# Designing a minibinder against a subclass B3 metallo-beta-lactamase

The target was a subclass B3 metallo-beta-lactamase, one of the zinc enzymes that break down beta-lactam antibiotics.

Target sequence: MRAAIAVLLAMTPMGSADAQRRADPLTRPIVGDHTAEWLAPRPPVRVFGNSYLVGFGGLNVALIDTGKGLILIDGALPQAAPAILANVAKLGFRPRDIRYILSTEPHFDHAGGIAALARDTGATVVASVRGAEGLRSGRLAADDPQRGYDSRFPAVGTVKVMRDGEVLRLGSVAIRAEATPGHTMGSMSWSWRSCARAQCRAIVFASSLNPVSADGYRYTVAAGRPIVAAFARSHARMRRIPCDILITAHADQGGRTDRFRTEAGACQAYAAASGQALATRLREERSR

The binder was a 64-residue miniprotein with two helices joined by a loop.

Starting sequence: MTKEEKLKRLKAIREITDEAFDEFLDRVDRNYGASDWSEEDFDILIDYFDIDHELTKEILKLRK

Modelled complex:
């Protein structure tokens, strides 16, 4: 009598939370040298009145309670989207009340989570003309100084365009689009007023204003010169925007101990430091 | 000179240089964006950013 041996096919258990995250293409991690620093966990914090931060130690994400829904600014990296929504919930808000997601630039570290956030909230994504092109493609524009990195992020299917000086109104909030091209030609800063009792303050969520490029890129040749002009105008613009509170898209540009700046002249200091970084880069290129 | 007097003068200088810089950028744009920038135009731009940085530093020191 031969003993029957049952062959059991080993079935891999349905995966852990990490395996499920890897299965979701909109939250698939992008990992690099700065990822741990950028996504360092931070509790959500009130900035002033109806305005909050819901991002990380290295990357800012703003939340605004308008009384008629919520506005989110930026989305960090793709894998950050669930943590952003968790921070929104920790403040006692419902993620499904997010009506708009505003983008500062079409780069993976600021726009990477926007596709997942839009899917999970139903929010309308808003960007500049050139920002919308980048968000829809999930790729770097031909004139992007970082194009040589060939970085990618999940594309956003539908993007509403706002132009420089246009105002988005929701509830008690009016958000002005402040075009700040240079870092990308689609870069947009966002300004609004936030009130507590009878006191109101002008808040600026500023895009990156500094030159960052892939190896071999040159700002001083004919193709880079329009970007230099855009930087110069954006730095002048940043000095003039009404600004009681500055939030920078990269948190460390706003100060190492704070995620935002409340000192007088913070937007002027940010513009000046960014202009100096550009002058240093141009001087370097021309000395070679 | 007092801190208040120095601050007032630096802000006035900032206003003058901002107006001149806006006119410079308008001239560069009329020359078909940056494609026709001279070497002098780059020198002016670089020097402006150095001056702006130093003005901002001095203004902010006096406001503390």
């Amino acid at each position: 009598m031969r003993a029957a041996i049952a062959v059991l096919l080993a079935m891999t258990p349905m995966g852990s939370a990490d395996a499920q995250r890897r299965a979701d293409p909109l939250t698939r991690p992008i990992v690099g040298d700065h990822t741990a620093e950028w996504l360092a966990p931070r509790p959500p914090v009130r900035v002033f009145g109806n305005s909050y931060l819901v991002g990380f130690g290295g990357l800012n994400v703003a939340l605004i309670d308008t009384g008629k829904g919520l506005i989110l600014i930026d989305g960090a990296l793709p894998q950050a989207a669930p943590a952003i929504l968790a921070n929104v919930a920790k403040l006692g808000f419902r993620p499904r009340d997010i009506r708009y997601i505003l983008s500062t630039e079409p780069h993976f570290d600021h726009a990477g989570g926007i596709a997942a956030l839009a899917r999970d909230t139903g929010a309308t994504v808003v960007a500049s003309v050139r920002g919308a092109e980048g968000l829809r493609s999930g790729r770097l524009a031909a004139d992007d100084p970082q194009r040589g990195y060939d970085s990618r992020f999940p594309a956003v299917g539908t993007v509403k365009v706002m132009r420089d000086g246009e105002v988005l109104r929701l509830g008690s909030v009016a958000i002005r689009a402040e075009a700040t091209p240079g870092h990308t030609m689609g870069s947009m800063s966002w300004s609004w007023r936030s009130c507590a009792r009878a006191q109101c303050r002008a808040i600026v969520f500023a895009s990156s204003l500094n030159p960052v490029s892939a190896d071999g890129y040159r700002y001083t040749v004919a193709a880079g010169r329009p970007i230099v002009a855009a930087f110069a105008r954006s730095h002048a613009r940043m000095r003039r925007i009404p600004c009681d509170i500055l939030i920078t898209a990269h948190a460390d540009q706003g100060g190492r101990t704070d995620r935002f700046r409340t000192e007088a002249g913070a937007c002027q200091a940010y513009a000046a430091a960014s202009g100096q970084a550009l002058a240093t880069r141009l001087r370097e290129e021309r000395s070679r | 000179m007092t801190k208040e007097e120095k601050l007032k003068r630096l802000k006035a200088i900032r206003e003058i240089t901002d107006e001149a810089f806006d006119e410079f950028l308008d001239r560069v744009d009329r020359n078909y964006g940056a494609s026709d920038w001279s070497e002098e135009d780059f020198d002016i731009l670089i020097d402006y950013f150095d001056i702006d940085h130093e003005l901002t530093k001095e203004i902010l020191k006096l406001r503390k």

The site lay mainly on two helical stretches of the target, Arg225 to Arg240 and Gln268 to Arg286, where small alanines sat among long, positively charged arginines. Throughout, residues numbered up to 64 belong to the binder, and those above 200 to the target. Every structure and effect described here was computed by a predictive model, not measured.

## Asp18→Glu, Asp50→Met, Asp52→Arg and Arg63→Glu

These mutations were predicted to diminish binding greatly relative to the starting design. On the second helix, Met50 traded a salt bridge to Arg283 and a hydrogen bond to Gln276 for packing, while Arg52 put a positive charge beside Arg239, its former salt-bridge partner. Glu18 kept its bridge to Arg239, and Glu63 lost touch with Ala264. Repulsion at position 52 was a plausible contributor, and the starting design was retained.

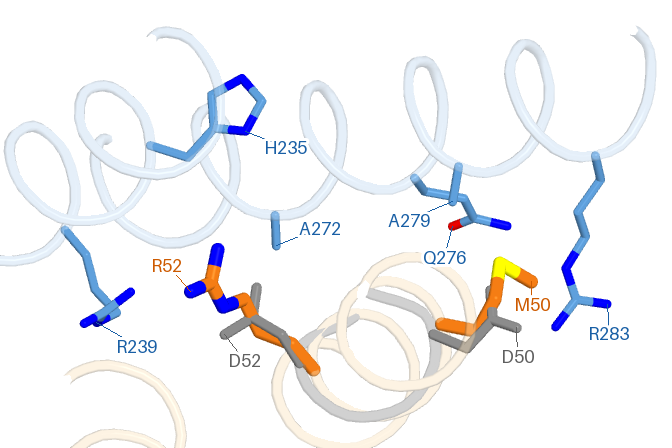
Asp50→Met and Asp52→Arg near Arg239, Gln276 and Arg283, with old side chains gray, new ones orange and target residues blue. These views use one predicted model apiece and draw its polar contacts as dashes; the text follows the consensus of the predictions, so the two can differ.

## Asp43→Glu and Leu45→Tyr

Predicted affinity was much lower with this pair. Asp43 had formed a salt bridge with Arg286, and Leu45 had only grazed Val228, Ala232 and Leu282. The model could not place the variant reliably, so its contacts were unknown. Since glutamate preserved the charge, the bulkier tyrosine was the more tempting suspect.

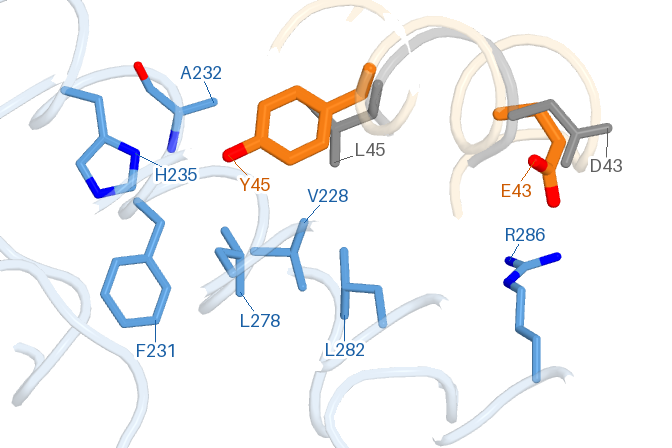
Leu45→Tyr and Asp43→Glu with target residues including Val228, Ala232, Leu282 and Arg286.

## Asp26→Glu, Asp29→Gln, Glu39→Ile and Phe42→Asp

This set was predicted to impair binding. On the first helix, Glu26 kept the salt bridge to Arg233, while Gln29 replaced its bridge with a hydrogen bond. Ile39 could only pack against Arg286, its former ionic partner. Phe42 had rested against Thr220, Arg225 and Arg286, whereas Asp42 just paired with Arg225. That new bridge apparently did not cover the losses.

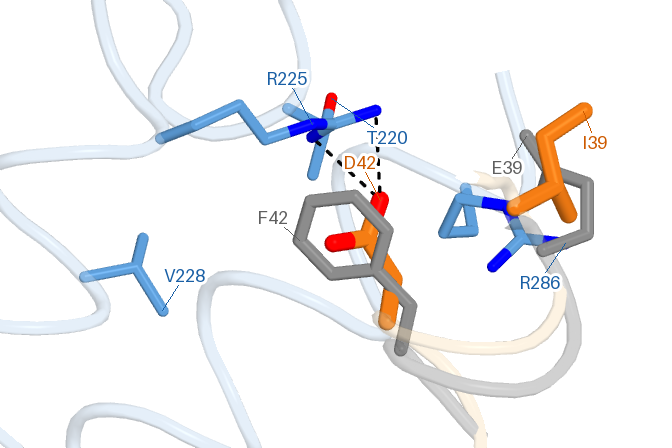
Phe42→Asp and Glu39→Ile beside Thr220, Arg225, Val228 and Arg286.

## Ala34→Asp and His53→Ser

Together, these mutations were predicted to be neutral. In the loop, Asp34 gave up the alanine's packing against Arg225 and Pro226. The short Ser53 still reached Gln276 but no longer Ala272. The lost contacts seemed dispensable, and the starting design stayed in place.

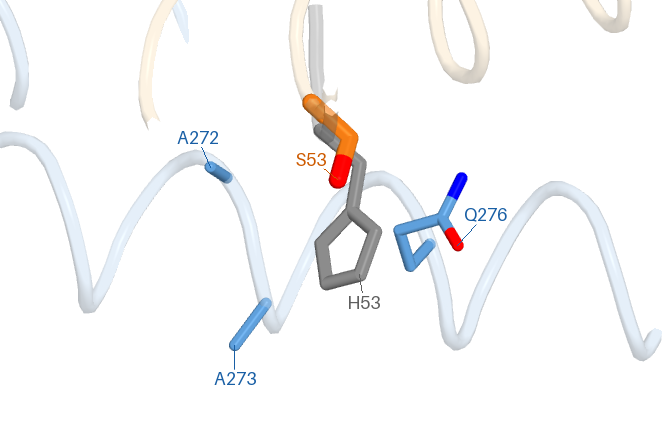
His53→Ser beside Ala272, Ala273 and Gln276.

## Leu25→Lys, Phe42→Val, Thr56→Val and Arg63→Phe

The combination was predicted to be strongly deleterious, and its placement on the target was uncertain. Leu25 had packed against Ala232 and Arg233, so a lysine there may have met repulsion. Valine also removed the broad ring at position 42. Changes to Thr56 and Arg63, which had touched Ala272 and Ala264 respectively, further blurred the cause.

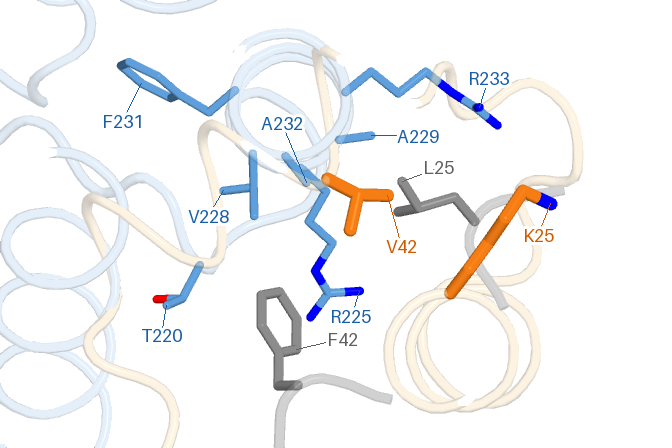
Phe42→Val and Leu25→Lys, laid onto the earlier design's pose, near Thr220, Arg225, Ala232 and Arg233.

## Asp29→Lys, Tyr48→Met, Phe49→Trp and Leu60→Tyr

Predicted affinity fell sharply, and no dependable binding arrangement emerged. Lys29 reversed a charge that had paired with Arg233, and Met48 lacked the hydroxyl for a hydrogen bond to Arg239. Larger rings replaced Phe49, which had lain against Ala232, Gly275, Leu278 and Ala279, and Leu60, which had covered Gly265 and Ala269. Repulsion and crowding were both possible explanations.

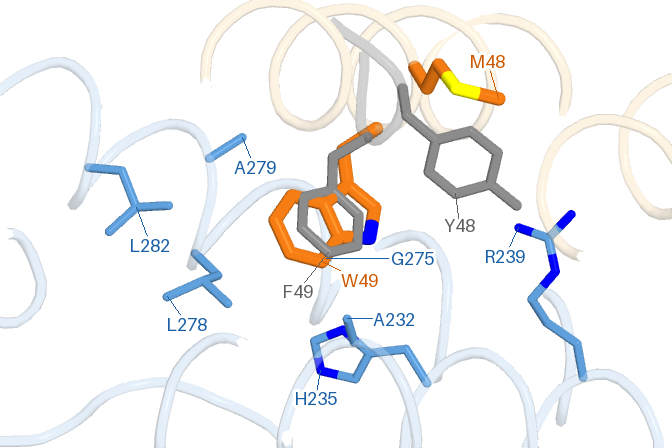
Phe49→Trp and Tyr48→Met with Ala232, Arg239, Gly275, Leu278 and Ala279.

## Phe49→Leu and Lys64→Ala

This pair was predicted to improve binding. Leu49 kept the packing against Leu278 and Ala279, let go of Ala232 and Gly275, and made a backbone hydrogen bond with Gln276. Elsewhere, Asp18 gained a salt bridge to Arg240 and Asp29 packed on Ala229. Position 64 made no lasting contact either way, which suggested a better fit for leucine, although removing a positive charge might also have helped. Both mutations were carried forward in the new best design so far.

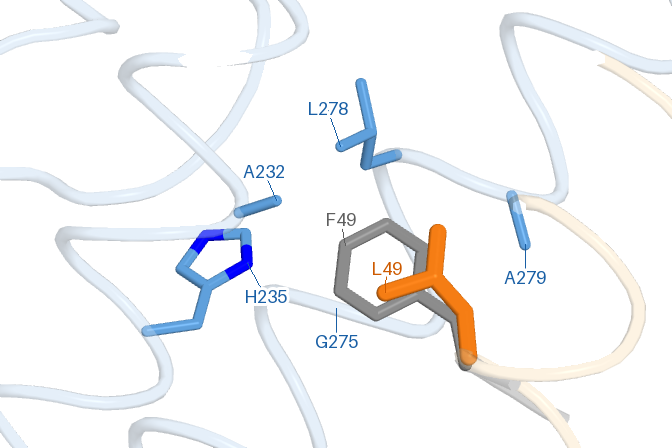
Phe49→Leu among Ala232, His235, Gly275, Leu278 and Ala279.

## Leu25→Val, Asp50→Glu, His53→Tyr and Leu60→Gln

These mutations were predicted to boost binding further. Gln60, late in the second helix, left Ala269 but stayed against Gly265 and hydrogen-bonded to the backbone of Ala264. An amide side chain can satisfy such exposed loop backbone, as leucine cannot. Tyr53 added Ala273 to the histidine's contacts with Ala272 and Gln276.

Val25 still packed on Ala232 and Arg233, and Glu50 still paired with Arg283, though each lost a hydrogen bond. Leu49 regained Gly275, while its bond to Gln276 and the Asp18 bridge to Arg240 disappeared. No single mutation could be credited, and all four joined the best design so far.

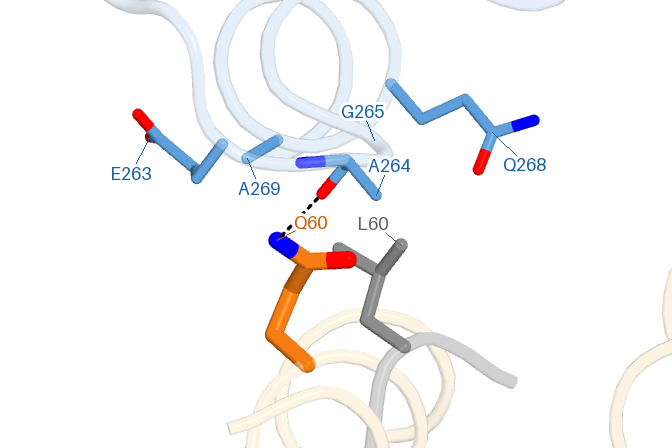
Leu60→Gln beside Glu263, Ala264, Gly265, Gln268 and Ala269.

## Phe42→Val and Asp43→Ser

Shortening these neighbors was predicted to impair binding. Val42 merely brushed Leu282 and Arg286, abandoning the ring's packing against Thr220 and Arg225. Ser43 reduced the salt bridge with Arg286 to a hydrogen bond. Both changes probably loosened this end of the interface, where an aromatic face could lie along the arginine side chains.

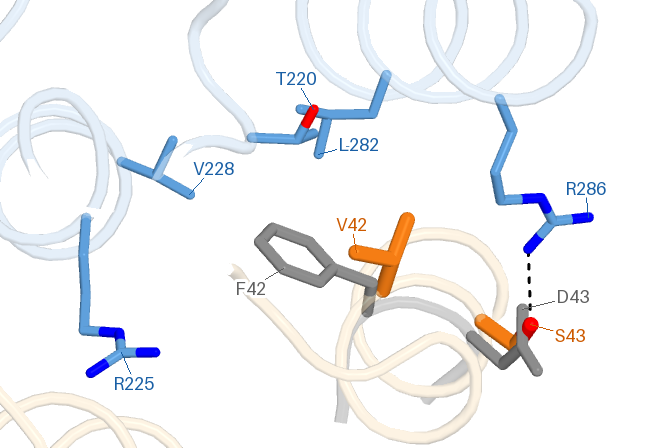
Phe42→Val and Asp43→Ser near Thr220, Arg225, Leu282 and Arg286.

## Asp18→Tyr and Ile46→Trp

With these two aromatic residues, predicted affinity was far lower. Tyr18 packed on Arg239 and Ala272 but lost the salt bridge. Ile46 had nestled against Ala279, Leu282 and Arg283, whereas Trp46 met Thr220, Val228 and Leu282. The whole binder shifted, suggesting that the original arrangement could not accommodate the added bulk.

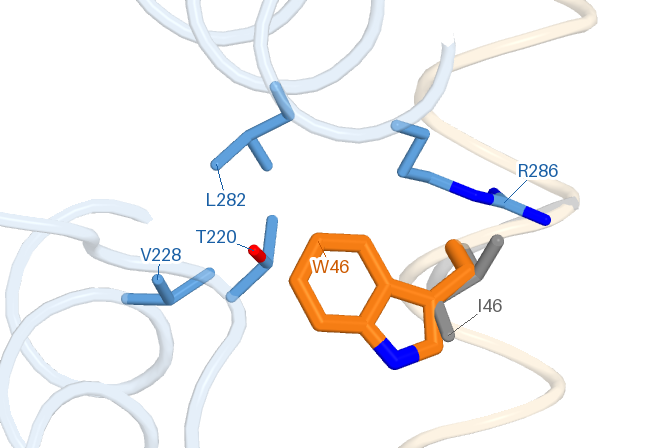
Ile46→Trp with Thr220, Val228, Leu282 and Arg286, the old binder laid onto the new pose.

## Glu39→Tyr and Tyr53→Met

This variant was predicted to diminish binding. Tyr39 only packed against Arg286, where glutamate had made a salt bridge and a backbone hydrogen bond. Met53 touched the same residues as the tyrosine: Ala272, Ala273 and Gln276. The lost charge at position 39 was therefore the likelier cause.

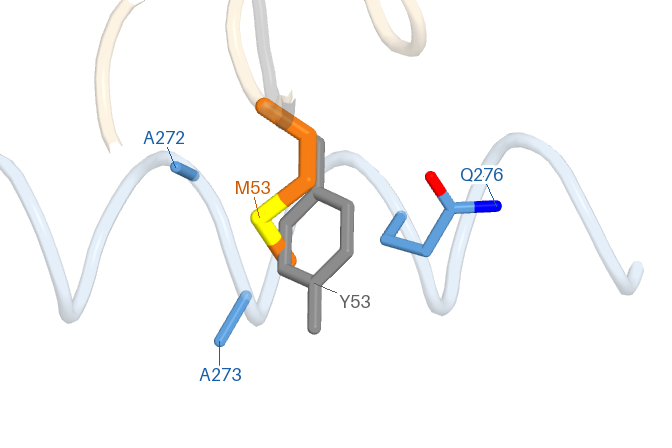
Tyr53→Met against Ala272, Ala273 and Gln276.

## Asp18→Glu and Leu45→Arg

The pair was predicted to be highly deleterious. Glu18 preserved the salt bridge to Arg239, and Arg45, like the leucine, only skimmed Val228 and Ala232. Yet Phe21 lost its packing on Ala232 and Asp29 its bridge to Arg233. A charge in these nonpolar surroundings may have unsettled the neighboring contacts.

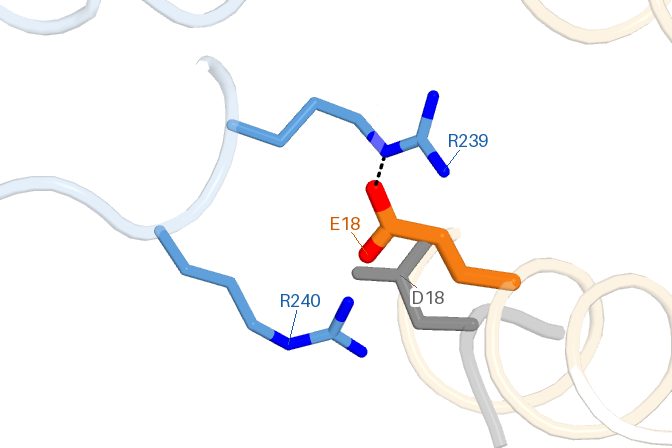
Asp18→Glu beside Arg239 and Arg240.

## Phe21→Tyr and Leu45→Arg

Here too, predicted affinity dropped steeply. Tyr21 kept the first helix's contact with Ala232, but Arg45 now sat near the like-charged Arg225. Asp22 lost its bridge to Arg240 and Val25 its packing, although Asp29 gained a bridge to Arg225. Arg45 was common to this variant and the last, which implicated it without isolating it.

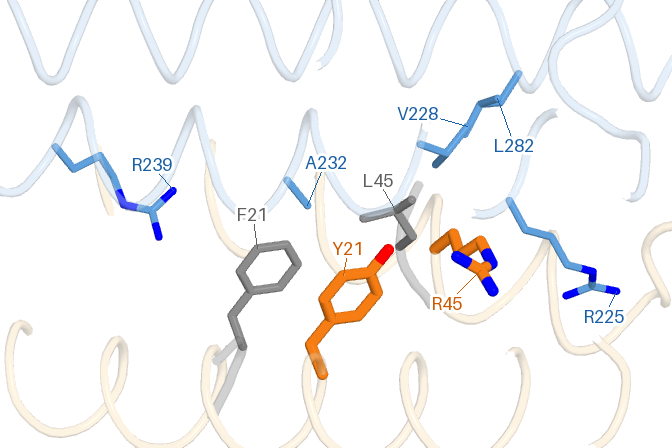
Leu45→Arg and Phe21→Tyr near Arg225, Val228, Ala232 and Leu282.

## Asp26→Arg, Asp43→Tyr, Ile46→Phe and Glu50→Trp

These mutations were predicted to impair binding severely, and the model found no trustworthy pose. They removed the acidic partners of Arg233, Arg286 and Arg283 at once, and put a ring where Ile46 had packed. Lost charge pairing and added bulk could each have contributed.

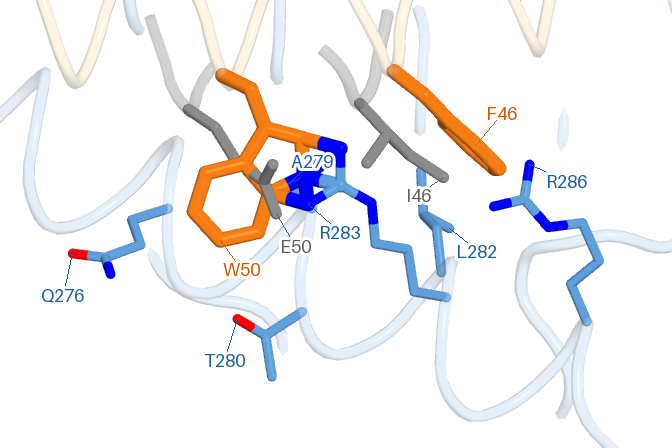
Ile46→Phe and Glu50→Trp with Gln276, Ala279, Leu282, Arg283 and Arg286.

## Glu19→Tyr, Leu49→Ser, Glu50→Arg and Tyr53→Thr

Predicted affinity was essentially unchanged. Ser49 gave up most of the leucine's packing, Arg50 lost the bridge to Arg283, and Thr53 retained only Gln276. Position 19 stayed clear of the target. New contacts, including Ser35 with Pro226 and Phe42 with Val228, may have compensated, but they did not fully explain such tolerance. The variant was not adopted.

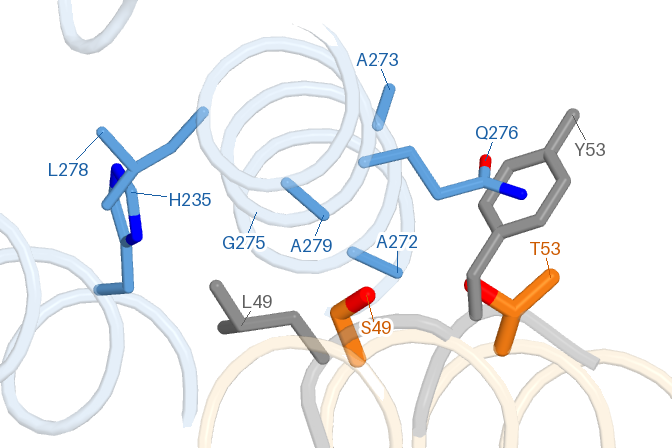
Leu49→Ser and Tyr53→Thr near Ala272, Gly275, Gln276, Leu278 and Ala279.

## Trp37→Gln, Tyr48→Asp, Asp52→Gln and Gln60→Met

This set was predicted to diminish binding substantially. Gln37 lost the loop tryptophan's contacts with Arg225, Val228 and Ala229. Met60 packed on Gly265 and Ala269 but gave up the hydrogen bond to Ala264. Arg239 lost both its hydrogen bond from Tyr48 and its salt bridge from Asp52, a double loss that may have been especially costly.

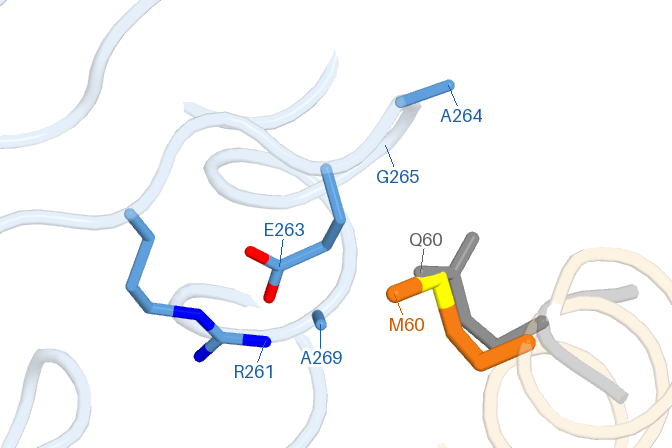
Gln60→Met beside Glu263, Ala264, Gly265 and Ala269.

## Trp37→Asp and Leu49→Met

The effect of this pair was predicted to be neutral. Met49 matched the leucine's packing on Gly275, Leu278 and Ala279. Asp37 lost the tryptophan's contacts, while the binder's Tyr32 moved against Ala222 and Arg225, perhaps standing in for it. Losing Trp37 was thus unlikely to explain the previous variant by itself. Neither mutation was kept.

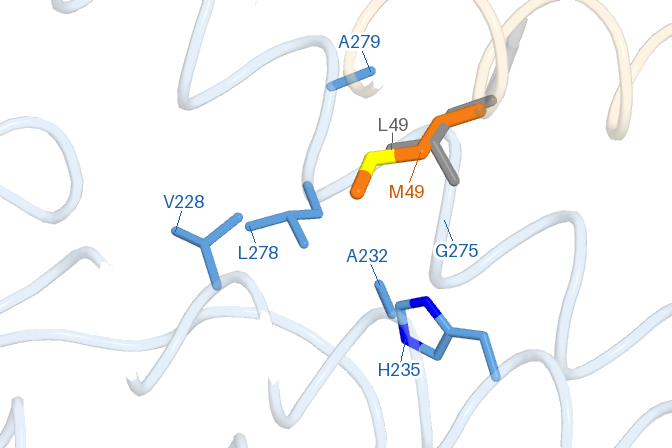
Leu49→Met among Val228, Ala232, Gly275, Leu278 and Ala279.

## The final design

The best design overall carried Leu25→Val, Phe49→Leu, Asp50→Glu, His53→Tyr, Leu60→Gln and Lys64→Ala. Its predicted affinity was much higher than that of the starting design, and its interface was modelled with confidence.

Final sequence: MTKEEKLKRLKAIREITDEAFDEFVDRVDRNYGASDWSEEDFDILIDYLEIDYELTKEIQKLRA

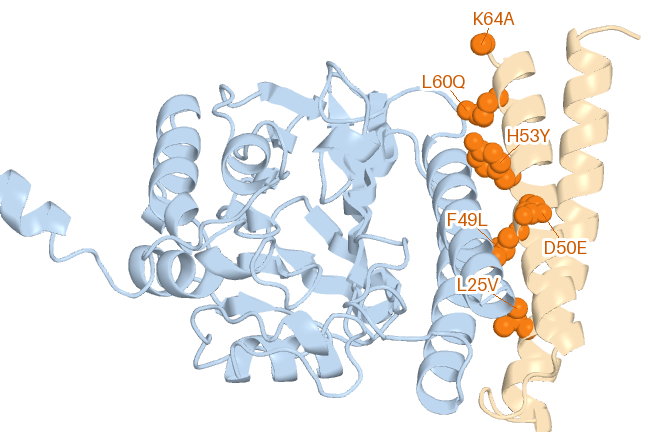
The final complex, with the target pale blue, the binder pale orange and side chains that differ from the start as orange spheres.

## What this target wants from a binder

The predictions favored acidic binder residues facing the target's arginines: Asp18 and Asp52 at Arg239, Asp22 at Arg240, Asp26 and Asp29 at Arg233, and Glu39 and Asp43 at Arg286. Tyr48 added a hydrogen bond to Arg239. Glu50 paired with Arg283, but that bridge appeared dispensable in one combination.

Between these charges, the favored design placed nonpolar side chains: Phe21 and Val25 on Ala232, an aromatic ring at 42, leucine at 45 and isoleucine at 46. Leu49, Tyr53 and Gln60 arrived with the predicted gains, although positions 49 and 53, like 34 and 37 in the loop, tolerated quite different residues.

The predictions argued against arginine or tyrosine at 45, large rings at 46, small side chains at 42, and removing the acids that faced Arg233, Arg239 and Arg286. Because every variant combined mutations, these preferences remained inferences about individual positions.